User: The target is a YigZ family protein from Cardiobacteriales.

Target sequence: MNNESNLYRIKDTHEYTYTSKGSKFIAYAKPVISVAAAEEYVASLRQQHFKARHHCYAYRIGKYYRANDDGEPSGTAGLPIYNQILSFALSEIVVVVVRYFGGTLLGVPGLIKAYKEASHGALYDASREVIVPMSILNVQVDYPSVNALMRIIKQRKLTIVAQKMAMQCVYQLQCPGADLNAIKQEMMTVPSLIFLANN

Starting binder sequence: DDDEDKEIEKEFVRLAKKFKKAQDILHELKKNGEKMSEEFKKENKELLKEAKEFYKKLKKNPDNEDAADILLVRMYLLITMENDFKKQ

Predicted structure:
């Protein structure tokens, strides 16, 4: 897999229902920025669909992921959902598939297909946007050099996450990871500027 | 045939349990700052070998293609977790 490939997030919540042999599989895809938000959403759907037999889910949020089968045979629900998230190159997302049993057993192949198709239906036409990977850059400058640093920050539209104005001026900046080397090179032109270690 | 299908489903679930156990162990080792034992590394190599052989069996029947894809994802996740662990 190309490490330079873009990841995407969906813009809105999507819902799709797949039916197989009388069982109903209701997929909900929601953009989330944290594991806590993903788990809160799963919990809300468990409450909303308290009579449903299964509330299977997967999420991918940066480096964090989970695939949960919620009582289905291992590997038949959570991973099919997760695989659809991967196939659309998505992150910052949770997909929950709620199942109402319809009286006929589907078997392992049928379950895998159902969770795949339900998830696909919730994702395939979702509006999405590129996730820009961000890095933290910590820098220190003397007061006379603050304006030169601020010019670069403004030109590159960097976010100041934190700052400390003491004997020296310390800035914690958020910048696109793809631009980090170029930003560092430009910042080397700022008098007195020192790059500080992250953490 | 029904007997063949039952054996395939049984093997799918059996391997799934082994992959989940291996992933749980890696998670606990990372959480505790511990290293993988040589026995655990050997067990994971044998699990991947079993999974590769089962993958070939699944691919013989187009009806099992989705199950084969899930098995690939399991192998990928374990390999990736081991690689990320070694870089720690």
């Amino acid at each position: 897999m190309n490490n330079e490939s873009n990841l995407y997030r969906i813009k809105d919540t999507h819902e799709y229902t797949y039916t197989s042999k009388g069982s109903k599989f209701i997929a909900y895809a929601k953009p989330v920025i944290s594991v806590a938000a993903a788990e809160e959403y799963v919990a809300s759907l468990r409450q909303q669909h308290f009579k449903a037999r299964h509330h299977c889910y997967a999420y991918r949020i940066g480096k964090y992921y989970r695939a949960n089968d919620d009582g289905e045979p291992s590997g038949t629900a959570g991973l099919p959902i997760y695989n659809q998230i991967l196939s659309f190159a998505l992150s910052e997302i949770v997909v929950v598939v709620v199942r109402y049993f319809g009286g006929t057993l589907l078997g392992v192949p049928g379950l895998i297909k159902a969770y795949k198709e339900a998830s696909h239906g919730a994702l395939y036409d979702a509006s999405r946007e590129v996730i820009v990977p961000m890095s933290i850059l910590n820098v220190q400058v003397d007061y006379p050099s603050v304006n030169a640093l601020m010019r670069i920050i403004k030109q590159r539209k960097l976010t100041i996450v934190a700052q400390k104005m003491a004997m020296q001026c310390v800035y914690q900046l958020q910048c696109p990871g793809a631009d980090l080397n170029a930003i560092k090179q430009e910042m080397m032109t700022v008098p007195s500027l020192i790059f500080l270690a992250n953490n | 045939d029904d007997d063949e299908d039952k054996e395939i489903e049984k093997e799918f679930v059996r391997l799934a349990k082994k992959f989940k156990k291996a992933q749980d162990i890696l998670h606990e080792l990372k959480k505790n700052g511990e290293k993988m034992s040589e026995e655990f590394k050997k067990e994971n190599k044998e699990l991947l070998k079993e999974a590769k052989e089962f993958y070939k069996k699944l691919k013989k029947n187009p009806d099992n293609e989705d199950a084969a894809d899930i098995l690939l994802v399991r192998m990928y996740l374990l390999i990736t977790m081991e690689n990320d662990f070694k870089k720690q």

Expert: The structures and outcomes discussed here are computed predictions, plausible but unverified by measurement.

User: What happens with leucine in place of the binder's Ile70 and tyrosine in place of Leu77?

Expert: The pair is predicted to diminish binding sharply. In the parent sequence, both sit on the third helix, Ile70 against the target's Leu79, Pro80 and Ile112, and Leu77 against its Tyr65. The variant has no reliable placement, so altered branching or added bulk could be responsible.

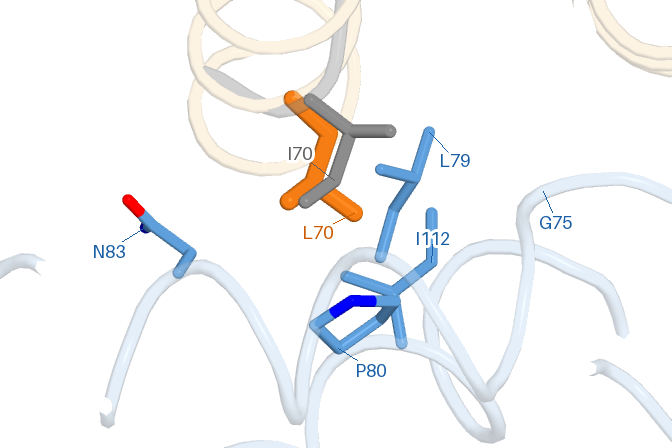
Leucine in place of Ile70 near the target's Leu79, Pro80 and Ile112, with the old side chain gray, the new one orange and target residues blue. Only one of the repeated predictions is pictured each time, with dashes for its possible hydrogen bonds; the discussion ignores those that don't recur across predictions.

User: And tryptophan in place of Phe12, with tyrosine in place of Ile70?

Expert: A large drop in binding is predicted. Phe12, on the first helix, normally lies against the target's Gly75, Val108 and Ile112. Both replacements are larger and may crowd this mostly nonpolar surface, though no dependable complex emerges to show it.

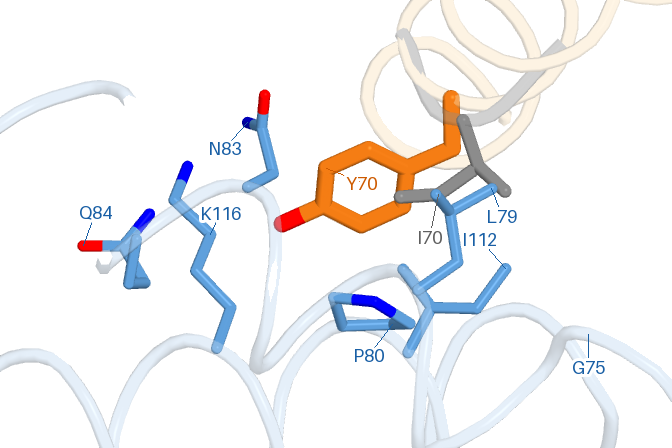
Tyrosine in place of Ile70, with the target's Leu79, Pro80 and Ile112.

User: What about aspartate in place of Glu9 and isoleucine in place of Asp63?

Expert: These mutations are predicted to boost binding greatly, and this design becomes the parent sequence. The shorter Asp9 keeps the hydrogen bond to the backbone of the target's Val108 but leaves Pro109. Loop residue 63 only grazes that proline before and after, and the binder's Arg74 loses its hydrogen bond to the target's Ser74. The contacts don't explain the gain, although isoleucine may be a better neighbor for a nonpolar proline.

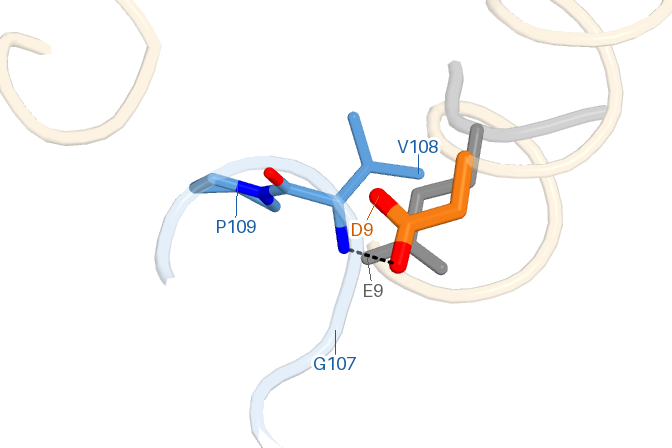
Aspartate in place of Glu9, beside the target's Gly107, Val108 and Pro109.

User: How does isoleucine in place of Phe12 fare, with alanine in place of Val13?

Expert: It is predicted to diminish binding severely, leaving no trustworthy arrangement. The parent's Phe12 covers the target's Gly75, Thr76, Val108 and Ile112, while Val13 brushes Pro73, Ser74 and Val108. Shrinking both may leave that surface poorly covered.

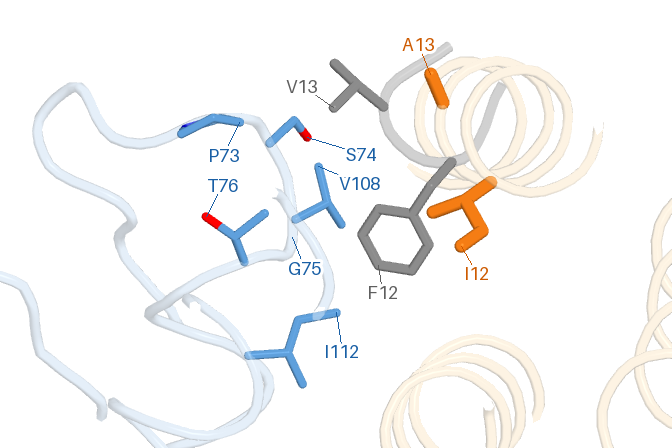
Isoleucine in place of Phe12 and alanine in place of Val13, near the target's Ser74, Gly75 and Val108.

User: Suppose glutamate goes in place of both Lys60 and Asp69?

Expert: That is predicted to boost binding, and both mutations join the parent sequence. Position 60, on the second helix, has no lasting target contact either way. Asp69 has none either, but the longer Glu69 hydrogen-bonds to the target's Asn83. The extra reach plausibly helps, though the mutations aren't assessed separately.

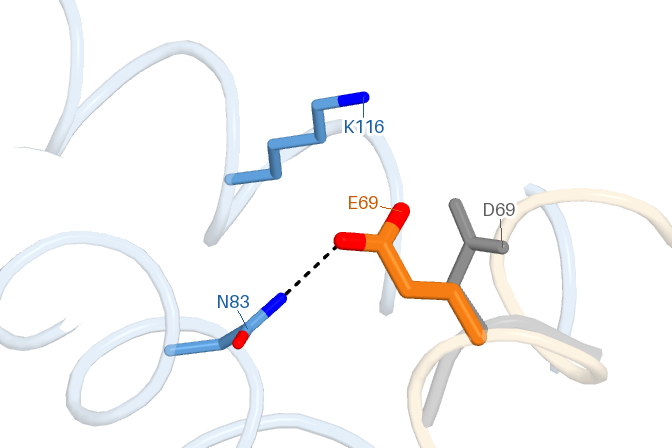
Glutamate in place of Asp69, with the target's Asn83 and Lys116.

User: What do histidine in place of Phe12 and threonine in place of Ile70 do?

Expert: Together they are predicted to diminish binding heavily, and the binder's position becomes uncertain. The parent's Phe12 meets the target's Val108 and Ile112, and Ile70 meets Leu79, Pro80 and Asn83. Smaller, more polar side chains probably suit these largely greasy patches poorly.

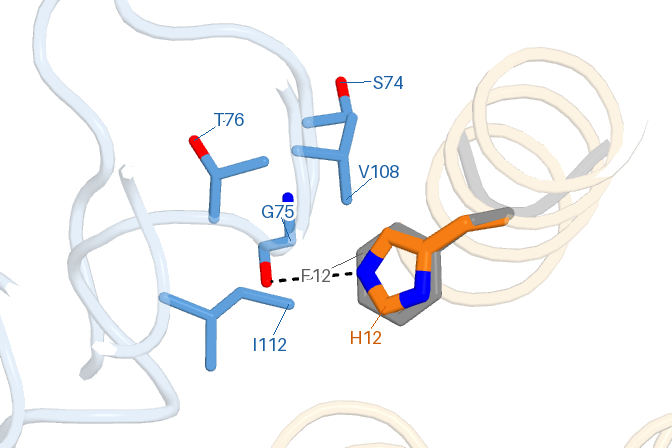
Histidine in place of Phe12, near the target's Gly75, Val108 and Ile112.

User: And phenylalanine in place of both Ile63 and Ile70?

Expert: Predicted binding falls steeply, with no credible docking. Ile63 only skims the target's Pro109, whereas Ile70 rests on Leu79, Pro80 and Asn83. Phenylalanine is also nonpolar, so shape may matter at one or both sites.

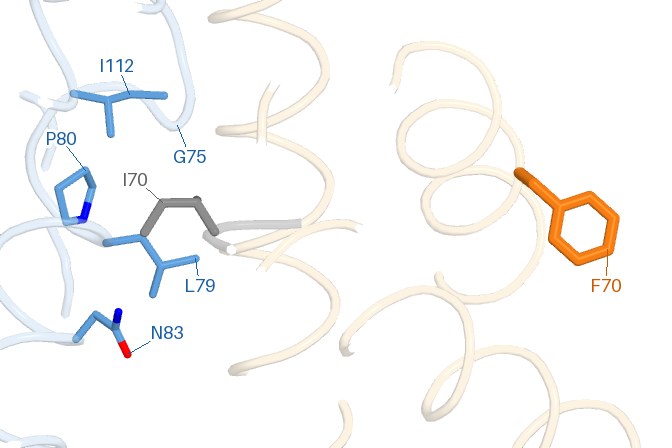
Phenylalanine in place of Ile70, overlaid on the earlier design's pose near the target's Leu79, Pro80 and Asn83.

User: What about leucine in place of Asp9 and valine in place of Ala67?

Expert: This design is predicted to diminish binding markedly. Leu9 still touches the target's Val108, but its side chain cannot hydrogen-bond to the backbone. Residue 67 goes from grazing the target's Ile112 to resting on Pro109. Nearby contacts shift, and the binder's Arg74 regains its bond to the target's Ser74. Losing the backbone bond may outweigh these additions.

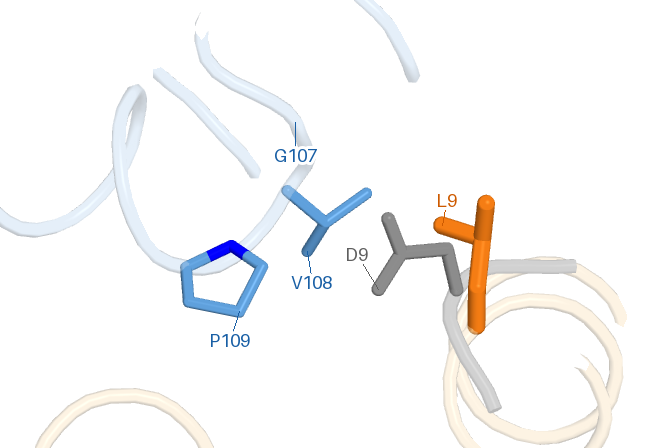
Leucine in place of Asp9, beside the target's Val108 and Pro109.

User: Does threonine in place of Asp9, with methionine in place of Phe12, change things?

Expert: The expected result is far weaker binding, without a well-defined complex. Both parent residues engage the target's Val108. Threonine may not reproduce aspartate's hydrogen bond, and flexible methionine lacks phenylalanine's flat face.

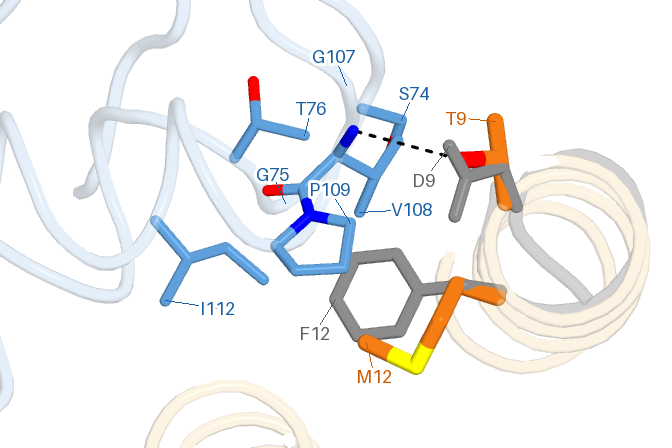
Methionine in place of Phe12 and threonine in place of Asp9, around the target's Gly75, Val108 and Ile112.

User: How about leucine in place of Lys17 and phenylalanine in place of Leu77?

Expert: They are predicted to diminish binding substantially. Residue 17 stays against the target's Ser74, and Phe77 adds Leu79 to leucine's contacts with the target's Tyr65 and Tyr82. The binder's Asp66 and Ile70 pick up the target's Ile112, but Glu69 and Ile70 both lose Asn83. The larger ring may nudge the helix away from that asparagine.

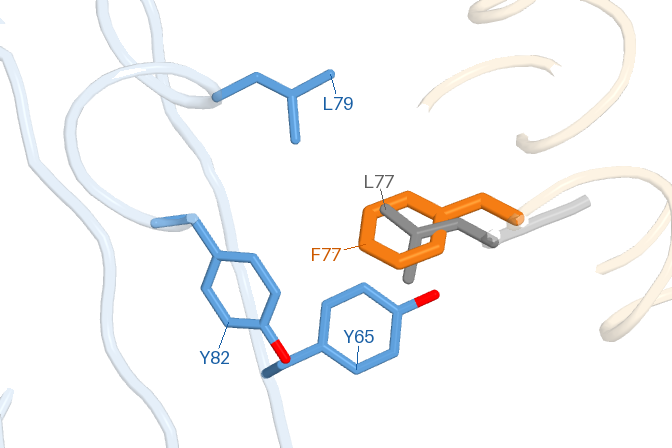
Phenylalanine in place of Leu77, among the target's Tyr65, Leu79 and Tyr82.

User: And alanine in place of Val13, with serine in place of Ala67?

Expert: Much poorer binding is predicted, with no convincing placement. The parent's Val13 touches the target's Ser74, and Ala67 brushes its Ile112. Such modest contacts don't explain the loss, though the mutations could loosen the binder's own packing.

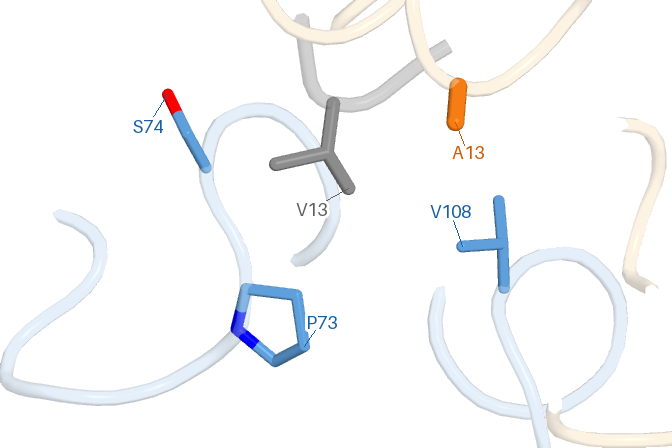
Alanine in place of Val13, overlaid on the earlier design's pose near the target's Pro73, Ser74 and Val108.

User: What follows from glutamine in place of Asp5 and leucine in place of Val73?

Expert: The pair is predicted to boost binding and is carried into the parent sequence. Gln5 just reaches the target's Pro109, where aspartate has no steady contact. Leu73 trades valine's contact with the target's Leu79 for Asn83 and Leu86. Its longer nonpolar side chain may fit this helix better, although Gln5 could contribute.

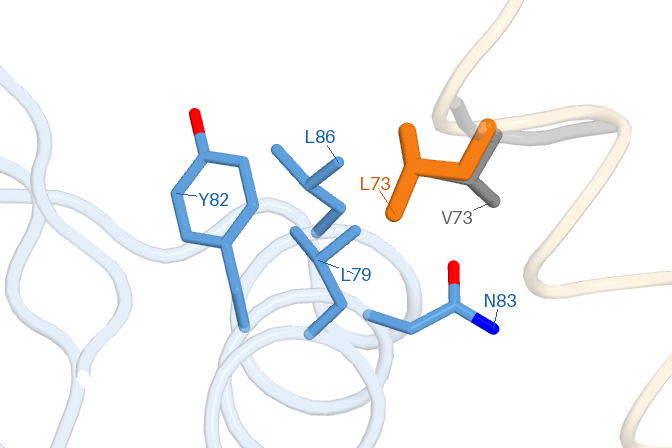
Leucine in place of Val73, with the target's Leu79, Asn83 and Leu86.

User: What about methionine in place of Phe12 and arginine in place of Leu77?

Expert: These are predicted to diminish binding drastically, and no reliable complex forms. Phe12's ring on the target's Gly75, Val108 and Ile112 gives way to a flexible chain, and Leu77, against its Tyr65, to a charged one. Either could disrupt nonpolar packing.

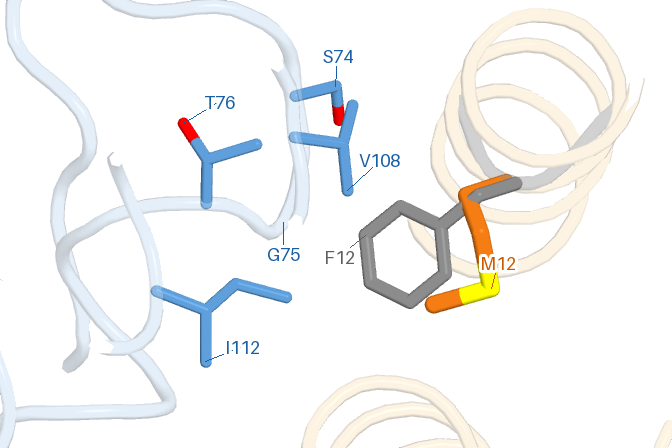
Methionine in place of Phe12, overlaid on the earlier design's pose near the target's Gly75, Val108 and Ile112.

User: And arginine in place of Lys17, with asparagine in place of Asp66?

Expert: Predicted binding is essentially unchanged, so the parent sequence stays. Residue 17 skims the target's Ser74 either way. Asn66 exchanges a salt bridge with the target's Lys116 for a hydrogen bond and also touches Ile112, suggesting that a neutral polar partner suffices.

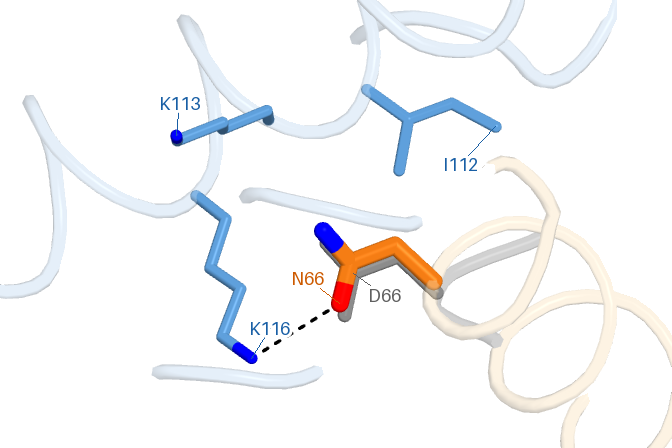
Asparagine in place of Asp66, near the target's Ile112 and Lys116.

User: What do phenylalanine in place of Asn64 and tyrosine in place of Arg74 bring?

Expert: They are predicted to leave binding about level, and neither is kept. Phe64 settles against the target's Pro109, which asparagine only grazes. Tyr74 keeps arginine's contact with the target's Leu79 and adds Gly75, while the binder's Ile70 and Leu73 gain Ile112 and Leu79, respectively. The rings seem tolerated, but the contacts don't explain the lack of benefit.

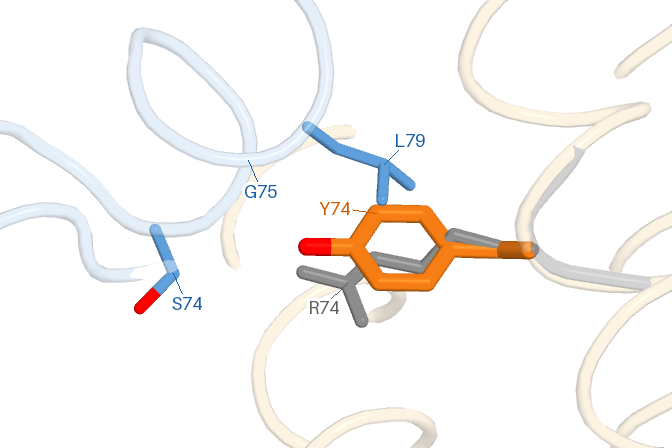
Tyrosine in place of Arg74, beside the target's Ser74, Gly75 and Leu79.

User: Which design is best overall?

Expert: The one carrying Gln5, Asp9, Glu60, Ile63, Glu69 and Leu73, which is predicted to bind far better than the starting binder.

Final sequence: DDDEQKEIDKEFVRLAKKFKKAQDILHELKKNGEKMSEEFKKENKELLKEAKEFYKKLKENPINEDAAEILLLRMYLLITMENDFKKQ

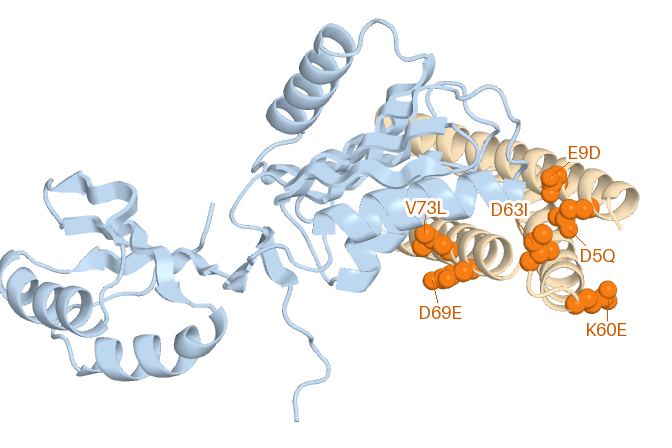
The final complex, with the target pale blue, the binder pale orange and side chains that differ from the start as orange spheres.

User: What does this target want from a binder?

Expert: The predictions favor a nonpolar center with well-placed polar partners. Phe12 covers the target's Gly75, Val108 and Ile112. Ile70 and Leu73 lie along the helix bearing its Leu79, Pro80, Asn83 and Leu86, while Leu77 meets its Tyr65 and Ile63 its Pro109.

Around them, the favored design hydrogen-bonds through Asp9 to the target's Val108 backbone, Gln23 to its Tyr65 and Glu69 to its Asn83. Aspartate or asparagine at binder position 66 serves the target's Lys116.

The predictions argue against replacing Phe12 or Ile70, shrinking Val13, putting a ring or charge at position 77, or giving up the carboxylate at position 9. Since the mutations all come in pairs, each individual preference remains an inference.